# Side-chain replacements in a minibinder against a PilT domain protein

The target, a PilT domain protein from Bacteria candidate phyla: MIRVVLDTNVLITAFKDEYSYQKQIIDEAIKGNIQAFANNQTLRENSFILKKLIHDTEYQKELDRFLRQVNIVQNKRKVHIVSDPEDNKILESALEAKADYLITEDKALLELKKVSGVKIVEPADFWVGYQESTGNDPWKKWVSFVAGDRNGKN

The starting binder, 75 residues long: NALLEALERLKNRVITSTDDELARRWAERFDEVVEEVIEAQPELSEGERERKRRVSENMKTDVLTQHRWNVEANQ

Computed backbone of the complex, before any changes:
């Protein structure tokens, strides 16, 4: 099962934009198809920020489902790979979790490309590769939606 | 839909090419076809039209991302 660490801005986007790649990634984590990891402090800060930004009761329920799925790691050692201390904390969590991916839009992190087996990728790059691994045909699904389905459901 | 089938064939060329101009022309044609397909559905509300546009932007980004990967792999 794919192991990921998500940057705070990825979480914010997921709960503000239902069409985003970030939302699709979070939905897979809620379903249990992707394992998300965070340290306790990062989790509390993300929860606090999201609850201040999101007033929709339905989105808050989804946030709670995601937070119940998140696996807690303890950051045992410090890293000083980039200049931003908060980015180093996220790298620490990814390394401690032995994550396959750190998913972020932060350019300083993305420039590292890979640290100790952790691939650092944008949400779109993660999602496109993930869909390839699932054997789904996203083009056919899109064609059905754009040409026929009014809501993308039944 | 003949327009969407033609767009798919051109898409398959884009994702296996290193030609950025082909990708640019495909993206322009993609936008045109999406609007024509939406216009062919007169019963759609404005909200339904916008949803189709937003989801279609993701599909376009998917294709352009795969093209970029191919360009990078051939550098």
């Amino acid at each position: 099962m794919i192991r990921v660490v998500l940057d705070t801005n990825v979480l914010i986007t997921a709960f503000k934009d239902e069409y985003s790649y970030q939302k699709q990634i979070i939905d897979e984590a809620i379903k249990g198809n992707i394992q998300a990891f965070a340290n306790n402090q990062t989790l509390r800060e993300n929860s606090f920020i999201l609850k201040k930004l999101i007033h929709d009761t339905e989105y808050q329920k989804e946030l709670d489902r995601f937070l119940r799925q998140v696996n807690i790691v303890q950051n045992k050692r410090k890293v000083h790979i980039v200049s931003d201390p908060e980015d180093n904390k996220i790298l620490e969590s990814a390394l401690e979790a032995k994550a396959d991916y750190l998913i972020t839009e932060d350019k300083a992190l993305l420039e590292l490309k890979k640290v100790s087996g952790v691939k650092i990728v944008e949400p779109a790059d993660f999602w496109v590769g993930y869909q390839e691994s699932t054997g789904n045909d996203p083009w056919k699904k899109w064609v059905s939606f754009v040409a026929g389905d009014r809501n993308g459901k039944n | 839909n003949a327009l969407l089938e033609a767009l798919e064939r051109l898409k398959n060329r884009v994702i296996t090419s290193t030609d950025d101009e082909l990708a640019r022309r495909w993206a322009e044609r993609f936008d045109e076809v999406v609007e024509e397909v939406i216009e062919a559905q007169p019963e759609l509300s404005e909200g339904e039209r916008e949803r189709k546009r937003r989801v279609s932007e993701n599909m376009k980004t998917d294709v352009l991302t795969q093209h970029r990967w191919n360009v990078e792999a051939n550098q």

The site includes a hydrophobic helical stretch of the target (W139, W142, F145 and V146), another helical patch around D125 and V128, and a group formed by D17, Y19 and Y21. The binder's first two helices meet the hydrophobic stretch, while its third runs across all three areas.

All structures and changes in binding here are computed from modelled interfaces, not measured. Each candidate is compared with its parent, the best design up to that point.

## R54E

What happens when R54E reverses a charge on helix 3?

The replacement is expected to reduce affinity. Binder R54 forms a salt bridge with target D17 and lies against Y19. Glutamate holds neither contact, plausibly because D17 repels it, and the binder shifts position. The parent stays.

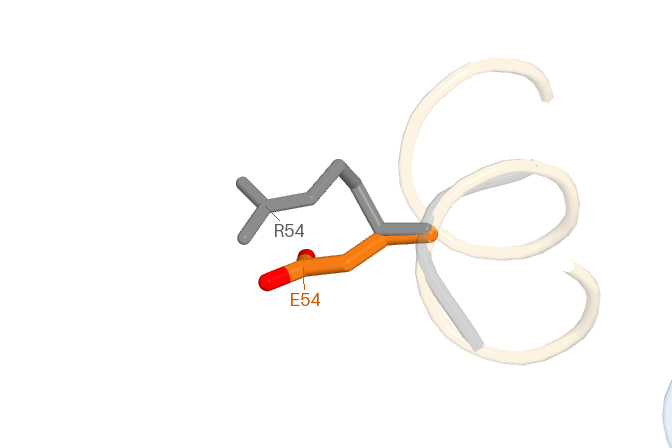
R54E, with the old binder laid onto the new pose; close-ups show old side chains in gray, new ones in orange and target residues in blue, though none is near enough here. Dashes in these pictures mark polar contacts in a single prediction; the description keeps to bonds found in a majority of the models.

## K52S and M59V

How does helix 3 respond to the shorter side chains of K52S and M59V?

The pair is predicted to be tolerated, without gain, so the parent stays. Serine gives up lysine's hydrogen bonds to the target backbone at F145, V146 and D149, and only grazes F145. Valine loses target P138 but still meets W139 and W142, which may be the more important contacts.

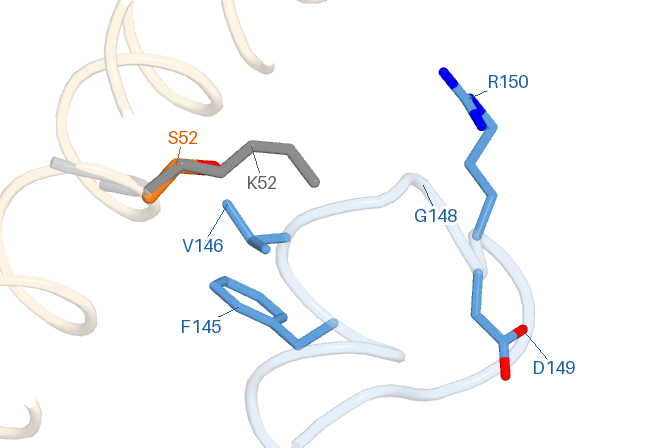
K52S beside target F145, V146 and D149.

## F30R, T65V and R68V

What comes of combining F30R in helix 2 with T65V and R68V in helix 3?

This candidate is predicted to be severely damaging and is dropped. It cannot be placed reliably on the target, so only the old contacts offer clues. F30R puts a charge where a ring meets target W139 and W142, R68V removes the salt-bridge partner of target D125, and T65V alters a contact with V128. Their separate effects are unknown.

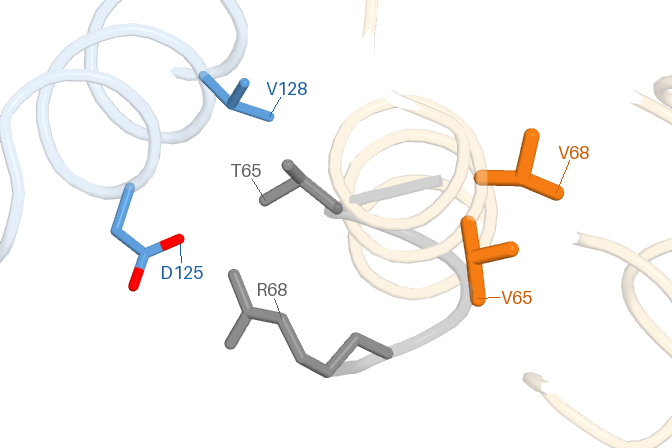
T65V and R68V laid onto the parent's pose, with target D125 and V128.

## E8L, K52N and V55A

How does the binder fare with E8L, K52N and V55A?

The set is expected to reduce affinity greatly and is discarded, with no dependable binding geometry. In the parent, E8 touches target W139, K52 bonds to the target backbone, and V55 sits against target Y19 and F145. Alanine may leave a gap beside those two rings, but that change is not tested alone.

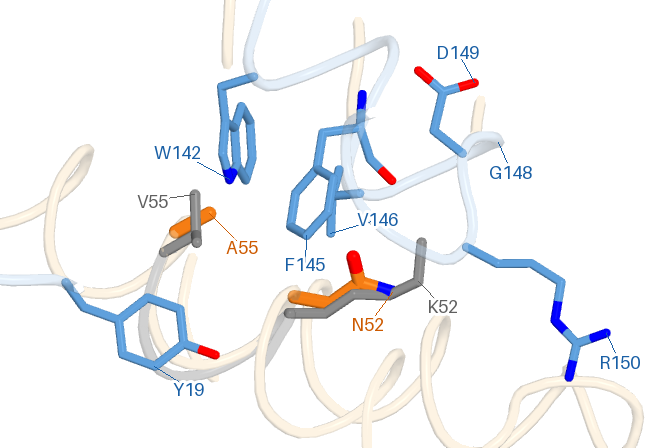
K52N and V55A laid onto the parent's pose, near target Y19, F145 and V146.

## V37N, E48Q and R54Q

What if V37N, E48Q and R54Q introduce three amides?

They are predicted to be highly damaging, and the parent stays. The candidate's placement is uncertain. Asparagine brings polarity where valine meets target V146 and A147, while the glutamines remove charges paired with target R150 and D17. Any of these could contribute.

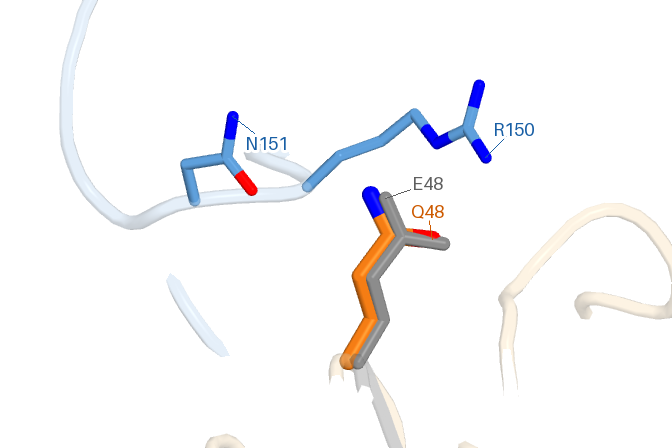
E48Q laid onto the parent's pose, by target R150 and N151.

## D20E, I38V and D62E

Do the conservative replacements D20E, I38V and D62E make a difference?

Together they are expected to enhance affinity, and this candidate becomes the parent. On helix 2, position 20 has no lasting target contact, and V38 just brushes target V146. On helix 3, E62 keeps a hydrogen bond to target Y21 and still rests against Y21 and V128. Binder V63 now reaches target W139, and binder Q66 bonds to target E132. Helix 3 may be better seated, though no single replacement can take the credit.

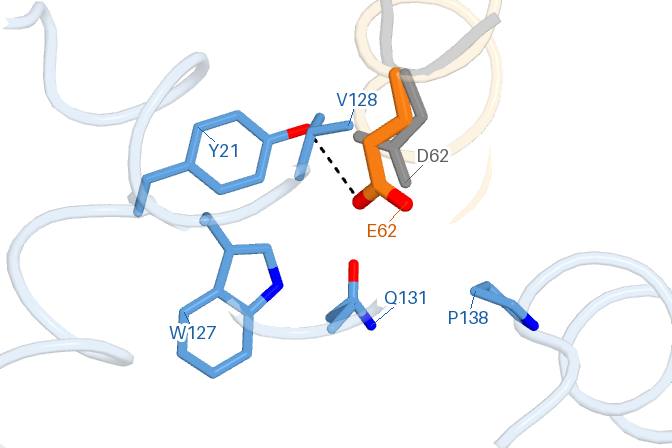
D62E among target Y21, W127 and V128.

## W69F

What does the smaller ring of W69F do near the end of helix 3?

It is predicted to be advantageous and is carried forward. Phenylalanine loses tryptophan's hydrogen bond to target D125 but stays against D125 and V128. That bond appears dispensable, and a compact ring may fit this patch more easily.

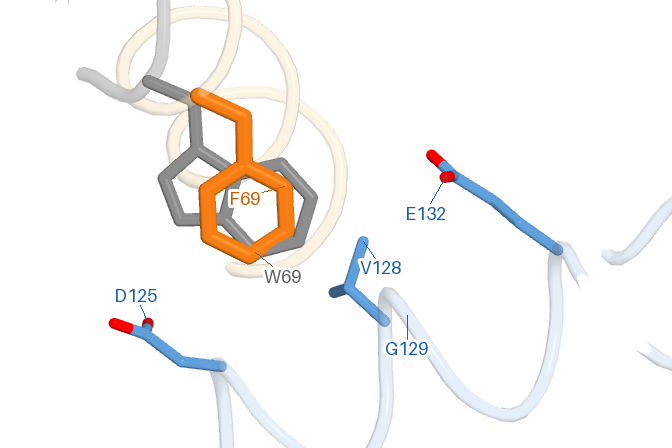
W69F with target D125, V128, G129 and E132.

## F30Q, V37A and E62R

Where do F30Q, V37A and E62R lead?

They are expected to reduce affinity sharply and are not kept. No trustworthy complex emerges. Glutamine and alanine offer less hydrophobic surface where helix 2 meets target W139, W142 and V146, and arginine reverses the charge beside target Y21. Both candidates lacking F30 fare badly, although neither isolates its role.

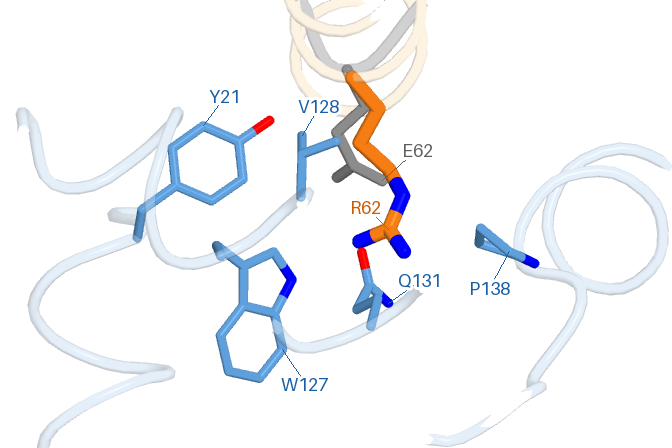
E62R laid onto the parent's pose, near target Y21 and V128.

## R24E and T65I

What is the effect of R24E in helix 2 with T65I in helix 3?

The pair is expected to enhance affinity and gives the new parent. Position 24 makes no steady contact in either form. Isoleucine keeps threonine's contacts with target D125 and V128 and adds A124. Fuller nonpolar packing is a likely explanation, though R24E may also contribute.

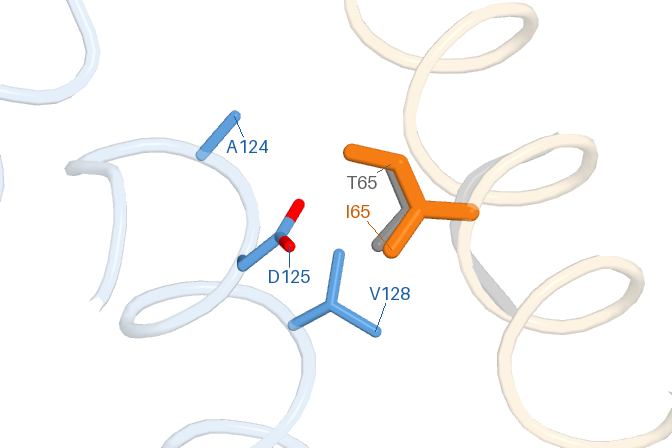
T65I against target A124, D125 and V128.

## F69R

How does F69R, a charge in place of a ring, compare?

It is predicted to be damaging, so F69 stays. Arginine bonds to the backbone of target D125 and still touches V128, but it loses the packing against D125 and forms no salt bridge. Along with W69F, this suggests that fit matters more here than hydrogen bonding.

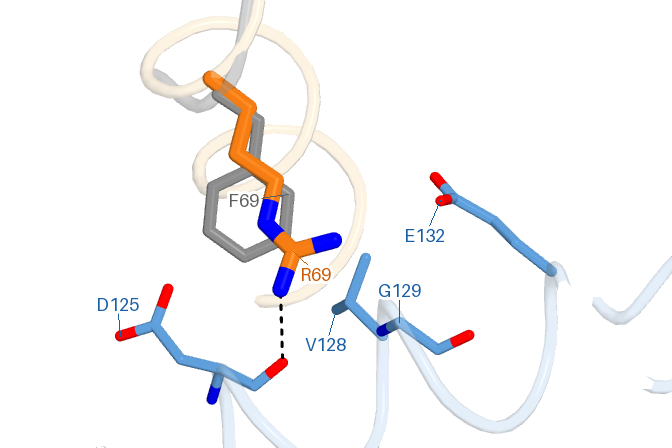
F69R beside target D125, V128 and E132.

## S56T, E62D and V63I

What follows from S56T, E62D and V63I, all on helix 3?

The combination is predicted to be strongly damaging and is set aside. Each position keeps its target partners: W142 for T56, Y21 and V128 for D62, and W139 for I63. Elsewhere, binder L4 trades target W142 and V146 for V143, binder L7 gains W142, and binder W26 loses W139. Added bulk may disturb packing around the tryptophans, but the contacts do not explain so large a loss.

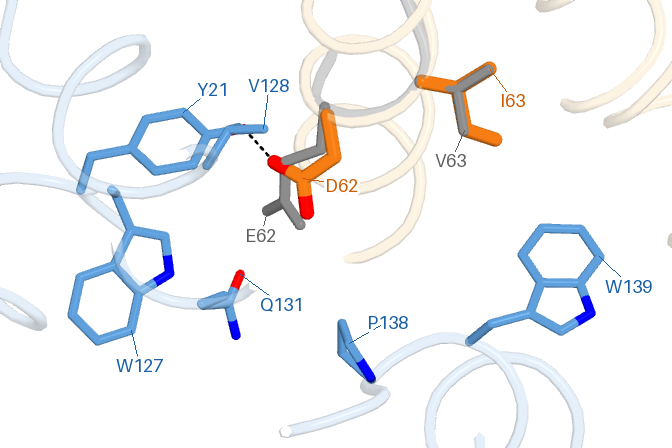
E62D and V63I with target Y21, V128 and W139.

## E8K and E43D

Does E8K in helix 1, paired with E43D in a loop, alter binding?

Predicted affinity is about unchanged, and the parent stays. Lysine lies against target W139 as glutamate does, suggesting that charge matters little there. Aspartate loses only a glancing contact with target R150.

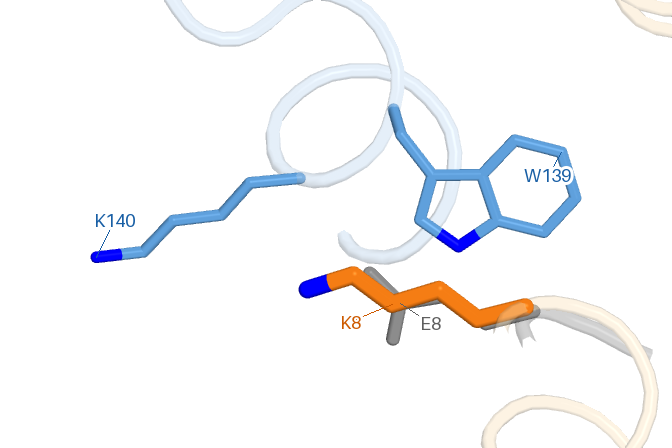
E8K beside target W139 and K140.

## E8D and E48H

What about E8D together with E48H in helix 3?

These replacements are predicted to be tolerated, but bring no benefit and are not adopted. D8 still meets target W139. Histidine gives up a faint contact with target N151, while binder K52 gains a bond to the target backbone at G148.

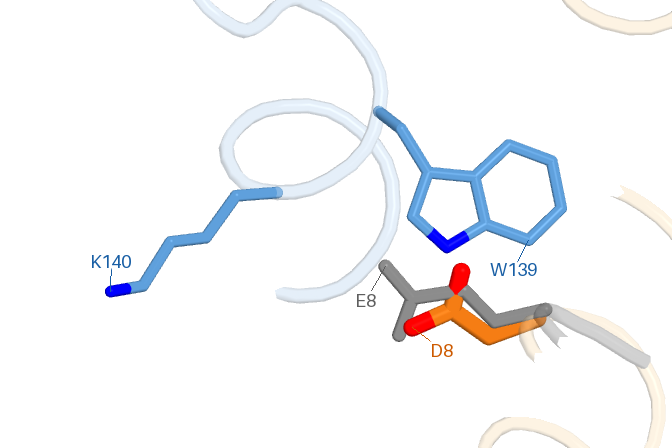
E8D near target W139 and K140.

## I65M

How does a longer, unbranched side chain behave in I65M?

The replacement is expected to reduce affinity greatly, so I65 stays. Methionine does not maintain the contacts with target A124, D125 and V128. The binder shifts, and its distant R54 loses target D17 and Y19. Hydrophobicity alone seems insufficient here; the β-branched shape shared by threonine and isoleucine may help seat the helix.

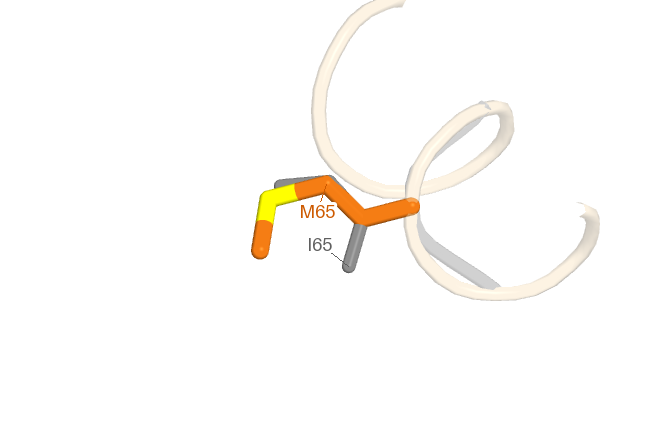
I65M, with the old binder laid onto the new pose and no target residue near enough to draw.

## E8D and E48Q

What changes when E8D is paired with E48Q?

The candidate is predicted to be neutral, and the parent stays. D8 adds a hydrogen bond to target W139, and Q48 bonds to the backbone of target R150. These bonds may merely replace ones made with water.

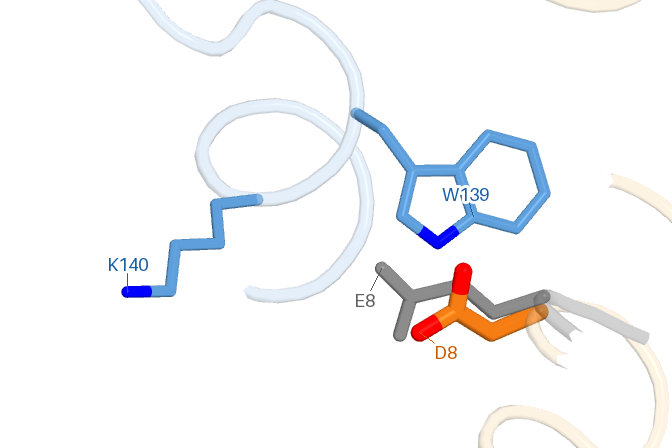
E8D with target W139 and K140.

## S56I

What does S56I do by replacing a small polar side chain on helix 3?

It is predicted to be severely damaging and is not kept. Serine nestles against target W142 and hydrogen-bonds to it. Isoleucine loses both interactions and meets target V146 instead, while binder L4 and K52 lose their packing on V146. The missing hydroxyl and the extra bulk may both matter.

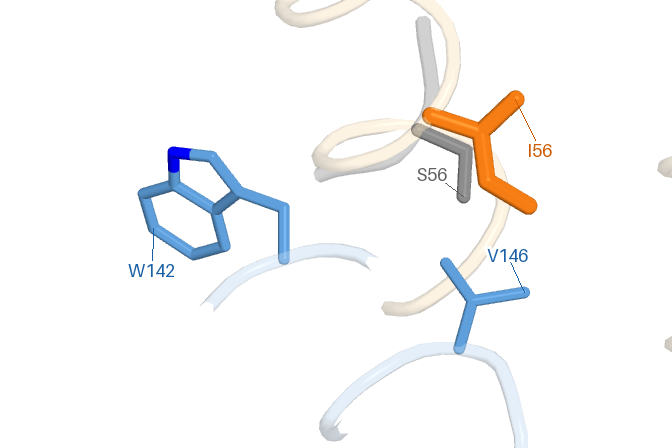
S56I with target W142 and V146.

## The final design and what the target favors

The best design carries D20E, R24E, I38V, D62E, T65I and W69F, and is predicted to bind far better than the starting binder.

Its sequence: NALLEALERLKNRVITSTDEELAERWAERFDEVVEEVVEAQPELSEGERERKRRVSENMKTEVLIQHRFNVEANQ

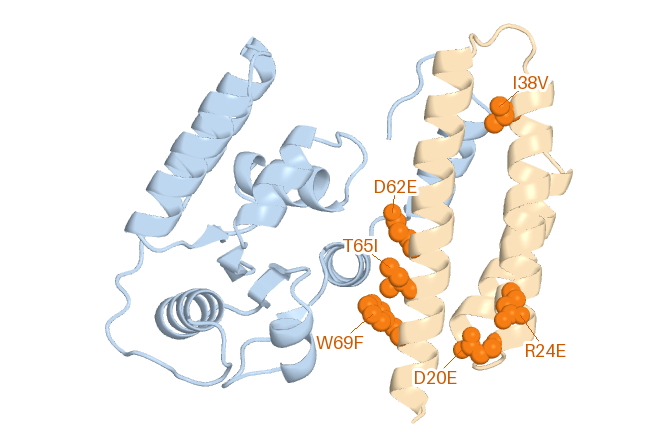
The final complex, with the target in pale blue, the binder in pale orange and side chains that differ from the start as orange spheres.

The predictions favor a hydrophobic face over target W139, W142, F145 and V146, supplied by binder residues including F30, V37, V55 and M59, although the evidence for these comes from combined replacements. Within that face, they favor a small serine at 56 bonded to target W142.

Along helix 3, they favor arginine at 54 opposite target D17, and isoleucine at 65 and phenylalanine at 69 against target V128. Less directly, they support glutamate at 62 beside target Y21 and arginine at 68 beside D125. Binder positions 8, 43 and 48 appear permissive.

In the binder, the predictions argue against an acid at 54, bulk at 56, methionine at 65, arginine at 69 and, more tentatively, polar side chains at 30. Overall, they reward close fit more consistently than extra hydrogen bonds.